Researcher: The target is a putative PIN family toxin component of a toxin-antitoxin system from Fastidiosibacteraceae, possibly just one domain of it: MPIKTQQEPAEIMKVVLDTNVVYSALYSKNGASYKILTTILAQETVITCISVSLICEYEAVLKRQFDHYFIDQFLRSYIDCSEKILIAYRYRPTGCDDKDEMVLEAAINAPADYLITHNVKDFKGAKSFNLEVVTPQQFLNVLKEINHG

The starting binder is a nanobody: EVQLVESGGGLVQPGGSLRLSCAASGRTSSINGVGWYRQAPGKGRELVAGIVVKYDDPGYADSVKGRFTISRDNAKNTLYLQMNSLRPEDTAVYYCAFARFFADLIRGDDADYWGQGTLVTVSS

Co-folded model of the target and the binder:
């Protein structure tokens, strides 16, 4: 008789990537952003989270530098692998750019465990939401602990 | 490691067709992106067509859309490029490339594995 109850998946860590991390991962394979993105896509224990606004920003930023068709293919894959977040609560401007606000907004509504960015200082308000804001290199260290643990 | 061997290049008249093949050998289970590049004399290498392996969903550069078709035969571990309605500006060395991460194909020189290239010349 097949098991029909109490099957629990491993606890999944939720993360949001700031646009500058996604951009850096596509721009160069020599940095921490690339290593994170490729490691996350290979694992089932970490899931990226997105909102409509965040994906629209990824599209706008990435298509300035890269071929549109291949960004469309990349974003389709990224969306399919990501948890889609409905924004229930918006936040008033608190000194962030509009793009930083949408990244933080997605992370809070997920809720995400980590927001990964090259610019940690841009996300001062994240502490009040039990959200860890880390650089790509710092998050690589987190991934190493998960993989060894 | 993966080894890639292209074939099918040659001389063809404008309006003609060619089919390029890229036979892959080795362990391809970690490959998430496959594609064809071309490099005309004195120019940079450009991605012409690519497939995200998971979705088997092709994409094309504007310059070849509607004329070229990329496809895969997983049983033979082979990537194809059907080139129809060829033009003199399609003259280039064509390379197949495989990458563990599809986005590495975007930069041209970032793919993990490359074939040796096959020359396509479109001339009267």
């Amino acid at each position: 008789m097949p098991i029909k109850t109490q099957q629990e998946p491993a606890e999944i860590m939720k993360v949001v990537l700031d646009t500058n991390v996604v951009y850096s991962a596509l721009y160069s394979k020599n940095g921490a952003s690339y290593k994170i993105l490729t490691t996350i896509l290979a694992q089932e224990t970490v899931i990226t989270c997105i909102s409509v606004s965040l994906i629209c920003e990824y599209e706008a930023v990435l298509k300035r530098q890269f071929d549109h068709y291949f960004i469309d293919q990349f974003l389709r894959s990224y969306i399919d692998c990501s948890e889609k977040i409905l924004i229930a609560y918006r936040y008033r401007p608190t000194g962030c750019d509009d793009k930083d606000e949408m990244v933080l907004e997605a992370a809070i509504n997920a809720p995400a465990d980590y927001l990964i960015t090259h610019n940690v200082k841009d996300f001062k308000g994240a502490k009040s939401f039990n959200l860890e804001v880390v650089t790509p290199q710092q998050f690589l260290n987190v991934l190493k602990e998960i993989n060894h643990g | 490691e993966v080894q890639l061997v292209e074939s099918g290049g040659g001389l063809v008249q404008p309006g003609g067709s060619l089919r390029l093949s890229c036979a892959a050998s080795g362990r391809t289970s970690s490959i998430n992106g496959v594609g064809w590049y071309r490099q005309a004399p004195g120019k940079g290498r450009e991605l012409v067509a690519g497939i995200v392996v998971k979705y088997d969903d092709p994409g094309y550069a504007d310059s070849v859309k509607g004329r070229f078709t990329i496809s895969r035969d997983n049983a033979k571990n082979t990537l194809y490029l059907q080139m129809n309605s060829l033009r003199p500006e399609d003259t280039a060395v064509y390379y197949c490339a495989f990458a563990r991460f599809f986005a590495d194909l975007i930069r041209g020189d970032d793919a993990d594995y490359w074939g040796q290239g096959t020359l396509v010349t479109v001339s009267s």

How does it sit on the target?

Modeller: The prediction cannot place it with confidence. All structures and binding effects here are computed, not measured in a laboratory. Residues are numbered sequentially along each chain, with no antibody numbering scheme.

Researcher: What does glycine 59 to glutamate, in the nanobody's CDR2, do?

Modeller: The glycine has no dependable contacts, and the variant scores below the starting design. The pose stays uncertain, so no interaction explains the drop.

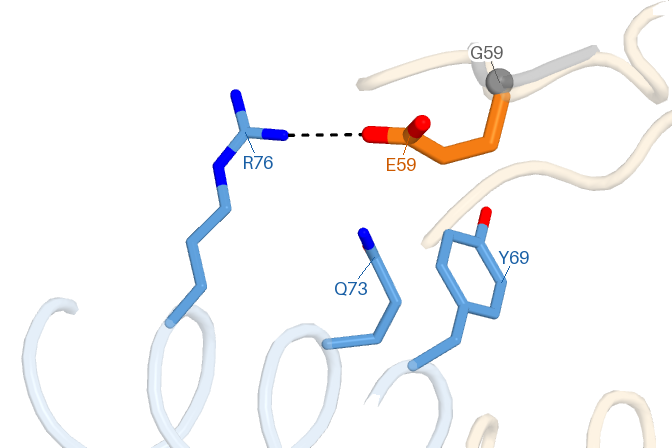
Glycine 59 to glutamate near target Tyr69, Gln73 and Arg76, with the old binder laid onto the new pose, the old side chain gray, the new one orange and target residues blue. Throughout, dashed lines are the polar contacts of just the one model drawn; only those that persist from model to model count as bonds in the text.

Researcher: What about valine 52 to tryptophan in CDR2, together with aspartate 104 to lysine in CDR3?

Modeller: Neither original residue has a known partner. The pair is computed to be unfavorable, and with the nanobody still unplaced, the two effects cannot be separated.

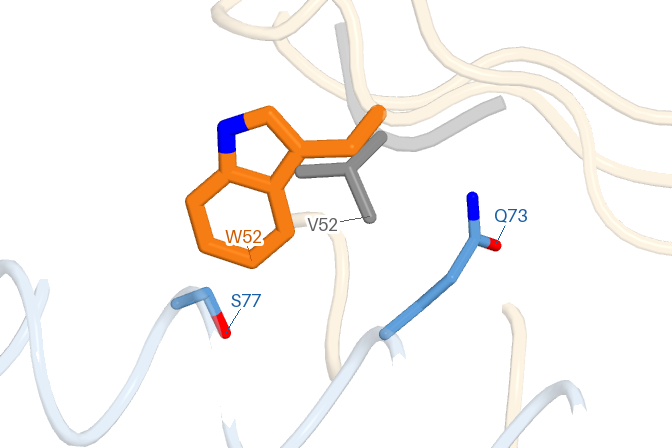
Valine 52 to tryptophan, with target Gln73 and Ser77.

Researcher: And aspartate 112 to tryptophan, in CDR3?

Modeller: This aspartate also lacks an established contact. The variant scores about level with the start and is not kept. The tryptophan finds no lasting hold on the target.

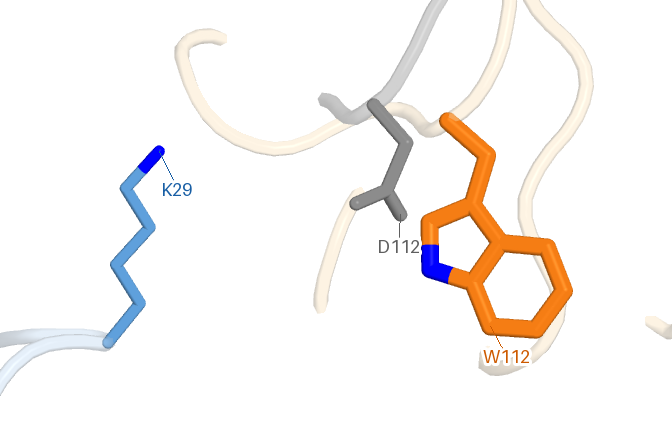
Aspartate 112 to tryptophan, with target Lys29.

Researcher: Suppose we combine tyrosine 55 to serine in CDR2 with arginine 107 to aspartate in CDR3.

Modeller: Neither starting side chain can be assigned a partner. Together the mutations are predicted to weaken binding, and again there is no reliable pose to show why.

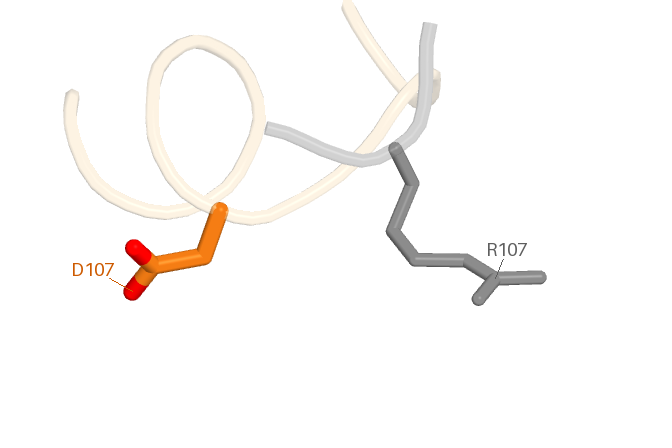
Arginine 107 to aspartate, with the old binder laid onto the new pose and no target residue near enough to draw.

Researcher: How does tyrosine 55 to arginine fare, from that same unplaced start?

Modeller: It scores far above the start and becomes the parent sequence, the design that further mutations build on. The nanobody now has a defined pose. Its Arg55 forms a salt bridge with target Asp80 and lies against Arg76 and Ser77. Tyrosine and serine cannot supply that charge pairing, which probably anchors the loop despite the nearby positive charge of Arg76.

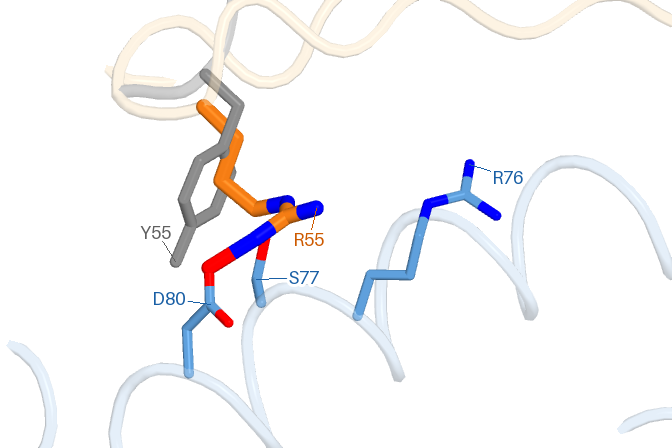
Tyrosine 55 to arginine, with target Arg76, Ser77 and Asp80.

Researcher: In this pose, the nanobody's Asp104 rests against target Tyr34 and hydrogen bonds to it. What happens with aspartate 104 to asparagine?

Modeller: That is computed to be strongly unfavorable. Asparagine keeps a hydrogen bond to Tyr34, but the packing goes and the pose shifts. The nanobody's Ile106 leaves target Phe70, and its Arg107 loses hydrogen bonds to the target backbone at Ala25 and Leu26. Since the two side chains are nearly the same size, the charged carboxylate may be what holds CDR3 in position.

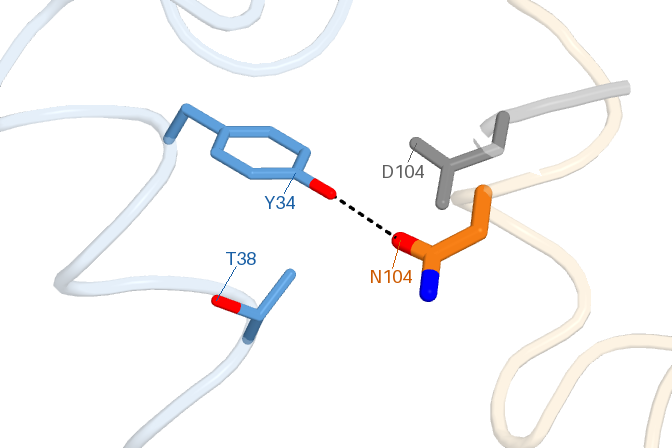
Aspartate 104 to asparagine, with target Tyr34 and Thr38.

Researcher: Next door in CDR3, Ala103 only grazes target Leu26. What about alanine 103 to isoleucine?

Modeller: This mutation is predicted to strengthen binding and joins Arg55 in the parent sequence. Isoleucine reaches target Tyr34, Leu37, Leu41 and Phe74. It apparently fills a hydrophobic pocket that a methyl group leaves mostly empty, outweighing a lost contact between the nanobody's Val52 and target Gln73.

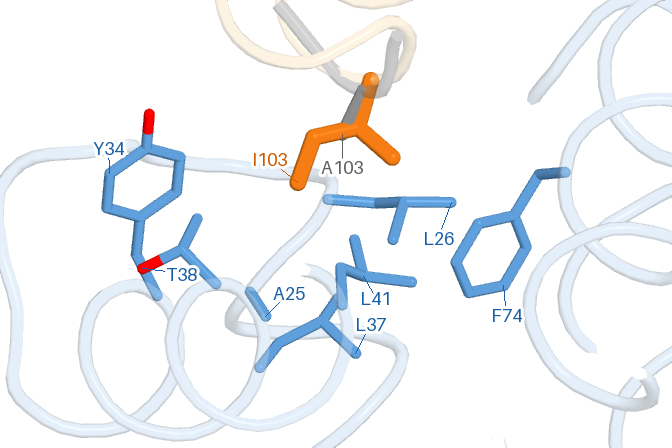
Alanine 103 to isoleucine, with target residues including Leu26, Tyr34, Leu37, Leu41 and Phe74.

Researcher: The backbone of Gly50, in CDR2, hydrogen bonds to target Gln73. How does glycine 50 to proline compare?

Modeller: It scores far below the parent sequence. Proline touches Gln73, but the hydrogen bond is gone. The nanobody's Ala61 and Phe102 also come off target Phe70, and its Arg55 off Ser77. Proline has no backbone NH and restricts the chain's shape, either of which could account for this.

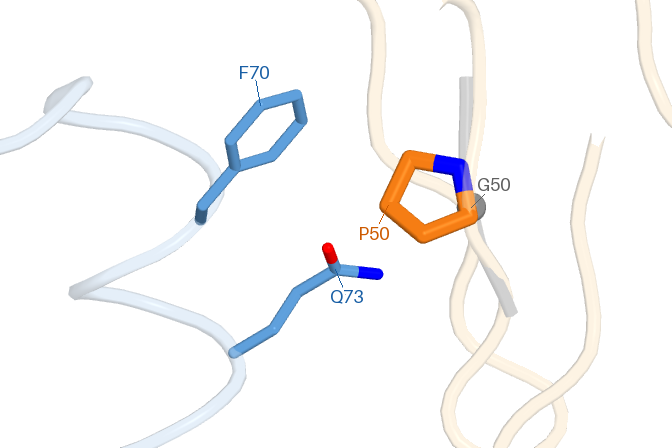
Glycine 50 to proline, with target Phe70 and Gln73.

Researcher: And glycine 50 to serine, at that same contact with Gln73?

Modeller: Predicted binding is essentially unchanged, so the parent sequence keeps glycine. Serine preserves the backbone hydrogen bond and adds another to Gln73. The nanobody's Val52 gains contact with target Gln73 and its Phe102 with Phe74, while its Ile103 loses Leu41. A small polar side chain seems to fit, though the extra bond brings no clear net gain.

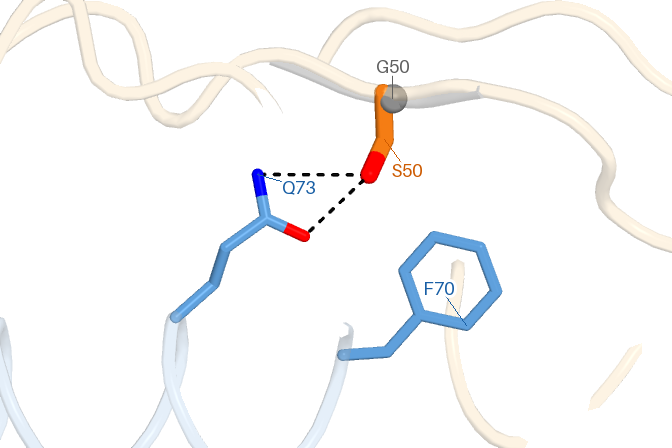
Glycine 50 to serine, with target Phe70 and Gln73.

Researcher: Ile106 in CDR3 leans on target Phe66 and Phe70. What does isoleucine 106 to phenylalanine give?

Modeller: It is predicted to weaken binding substantially. The ring meets Phe70 and Gln73 but misses Phe66. The nanobody's Phe102 trades target Phe70 and Gln73 for Ser77, and its Ala61 loses Phe70 too. The larger side chain probably crowds its neighbors away from their partners.

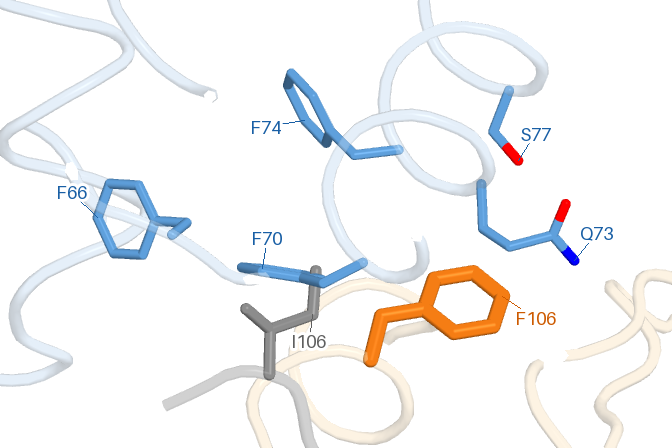
Isoleucine 106 to phenylalanine, with target Phe66, Phe70, Gln73, Phe74 and Ser77.

Researcher: Take glycine 50 to tryptophan along with isoleucine 106 to tyrosine, replacing the residues that meet target Gln73 and those two phenylalanines.

Modeller: The combination scores far below the parent sequence. Trp50 contacts target Tyr69, Phe70 and Gln73, hydrogen bonding to the last, though the backbone bond is lost. Tyr106 touches Phe66, Asp67 and Phe70 and bonds to the Asp67 backbone. Meanwhile the nanobody's Ala61, Ile103 and Arg107 lose target Phe70, Leu41 and Tyr27, respectively. Excess bulk is plausible, but neither mutation can be singled out.

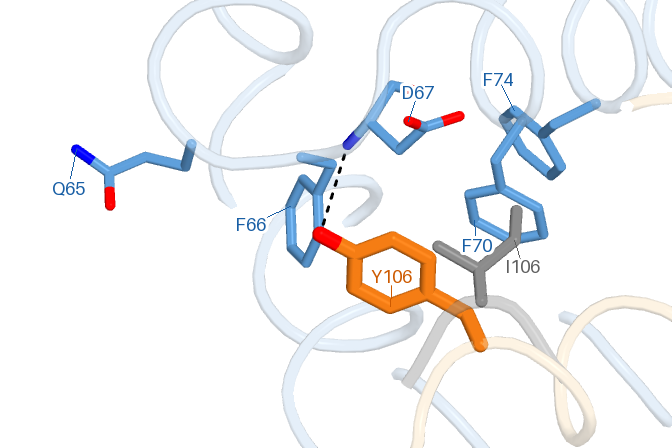
Isoleucine 106 to tyrosine, with target residues including Phe66, Asp67 and Phe70.

Researcher: The nanobody's Arg107 hydrogen bonds to the target backbone at Ala25 and Leu26, and lies along Leu26, Tyr27, Ser28, Lys29 and Tyr34. What about arginine 107 to tyrosine?

Modeller: The swap is computed to be unfavorable. Tyrosine engages only target Tyr27, through packing and a hydrogen bond to its backbone. The nanobody's Ile103 also loses Leu37 and Leu41, and its Phe102 loses Phe70. Arginine's flexible reach and multiple hydrogen bond donors likely suit this stretch of backbone better than a single hydroxyl does.

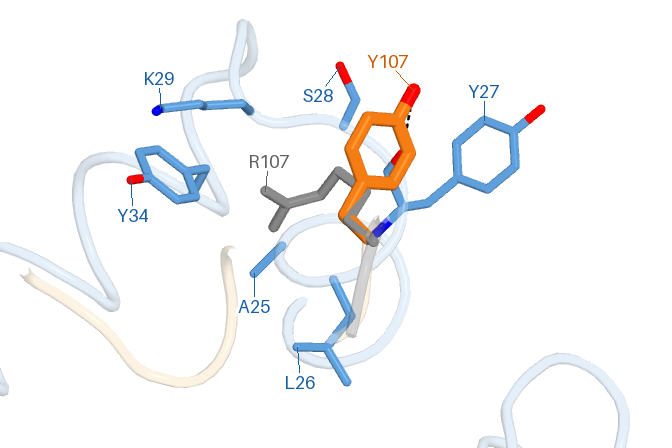
Arginine 107 to tyrosine, with target Ala25 through Lys29 and Tyr34.

Researcher: Asp57 in CDR2 makes a salt bridge with target Arg76 and a backbone hydrogen bond to Gln73. How does aspartate 57 to isoleucine do?

Modeller: It is predicted to weaken binding sharply, and the nanobody can no longer be placed reliably. Isoleucine cannot pair with Arg76, which suggests that the salt bridge helps fix the whole pose.

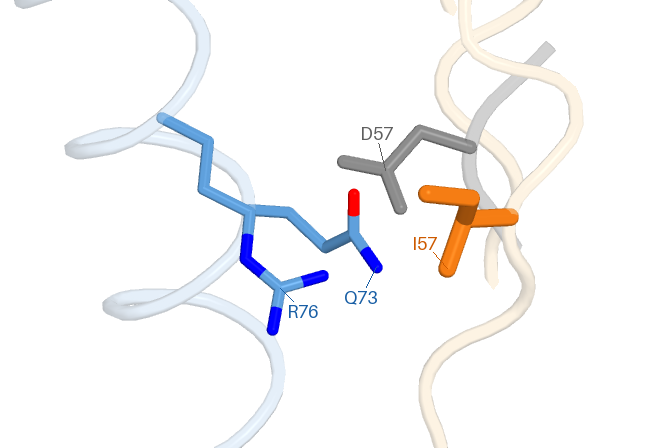
Aspartate 57 to isoleucine, with target Gln73 and Arg76.

Researcher: And replacing that same salt-bridging residue by way of aspartate 57 to tyrosine?

Modeller: This too scores far below the parent sequence. Tyrosine retains the backbone bond to target Gln73, lies against Arg76 and hydrogen bonds to Asp80. However, the nanobody's Arg55 moves away from Arg76 and its Ala61 from Phe70. Both replacements remove the negative charge, the likeliest common cause.

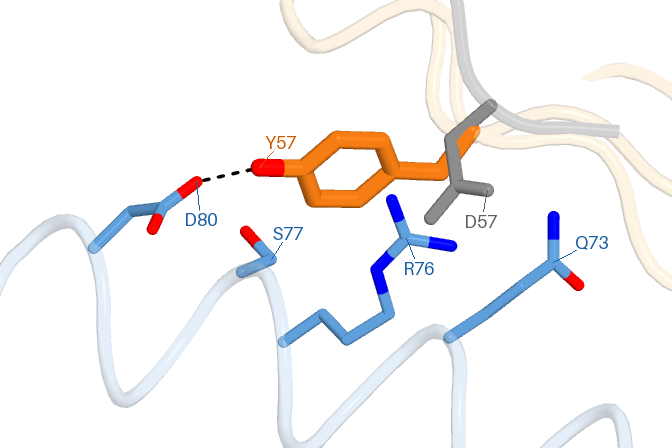
Aspartate 57 to tyrosine, with target Gln73, Arg76, Ser77 and Asp80.

Researcher: In CDR3, Phe101 covers target Thr38 and Leu41, while Ile103 sits among Tyr34, Leu37, Leu41 and Phe74. What about phenylalanine 101 to asparagine plus isoleucine 103 to valine?

Modeller: The pair is computed to be very unfavorable. Asn101 keeps Thr38 and hydrogen bonds to Tyr34, while Val103 touches Leu26, Tyr34 and Phe74. Neither reaches Leu37 or Leu41. The nanobody's Val52 gains target Gln73, but its Ala61 and Phe102 lose Phe70. Reduced hydrophobic coverage may be responsible, though each mutation's share is unknown.

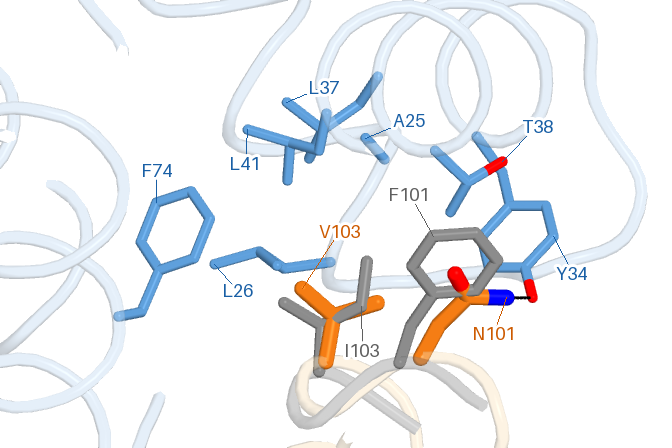
Phenylalanine 101 to asparagine and isoleucine 103 to valine, with target residues including Tyr34, Leu37, Thr38, Leu41 and Phe74.

Researcher: What if glycine 50 to serine, at the backbone bond to target Gln73, comes with isoleucine 106 to valine, beside Phe66 and Phe70?

Modeller: That variant scores above the parent sequence, and both mutations are kept. Ser50 makes both hydrogen bonds to Gln73, and Val106 still touches both phenylalanines. The nanobody's Phe102 gains target Phe74. In the framework, Leu47 forms a backbone hydrogen bond to target Tyr69, Ala61 moves from Phe70 to Tyr69, and Lys65 lets go of Tyr69. Serine alone made little difference, so the gain probably comes from the smaller valine, by itself or in concert with serine.

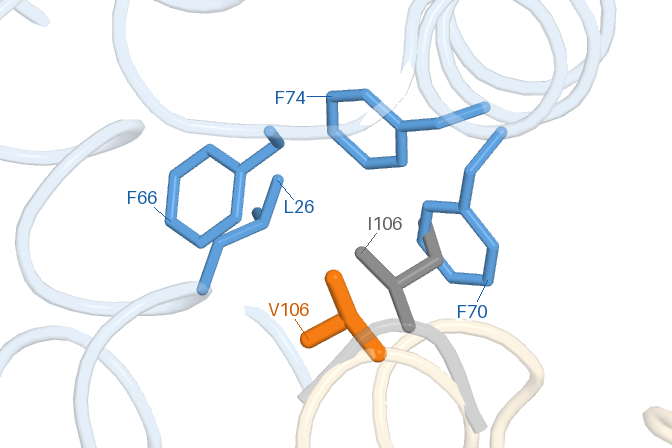
Isoleucine 106 to valine, with target Leu26, Phe66, Phe70 and Phe74.

Researcher: Which design comes out best overall?

Modeller: The one carrying Ser50, Arg55, Ile103 and Val106. It scores far above the start and has a confidently predicted interface. Its sequence is: EVQLVESGGGLVQPGGSLRLSCAASGRTSSINGVGWYRQAPGKGRELVASIVVKRDDPGYADSVKGRFTISRDNAKNTLYLQMNSLRPEDTAVYYCAFARFFIDLVRGDDADYWGQGTLVTVSS

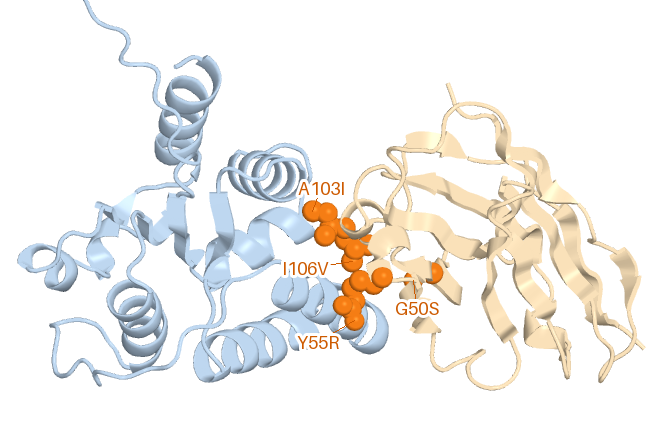
The whole final complex, with the target pale blue, the binder pale orange and side chains that differ from the start as orange spheres.

Researcher: So what does this target want from a binder?

Modeller: The predictions favor complementary charges in CDR2: arginine at 55 for target Asp80, and aspartate at 57 for Arg76. Position 50 does best with a small residue, glycine or serine, whose backbone can bond to target Gln73.

In CDR3 they favor a well-fitted hydrophobic surface. Isoleucine at 103 occupies the pocket formed by target Leu26, Tyr34, Leu37 and Phe74, and a compact valine at 106 meets Phe66 and Phe70. The binder's Phe101 adds packing on target Thr38, and its Phe102 and Leu105 on Phe70, though none of these three is varied alone. Aspartate at 104 and arginine at 107 supply hydrogen bonds to target Tyr34 and the Ala25 and Leu26 backbone.

The predictions argue against neutralizing either of those aspartates, proline at 50, aromatic rings at 106 or 107, and shrinking 101 and 103 together. New contacts are a poor guide when they displace those that neighboring residues already make.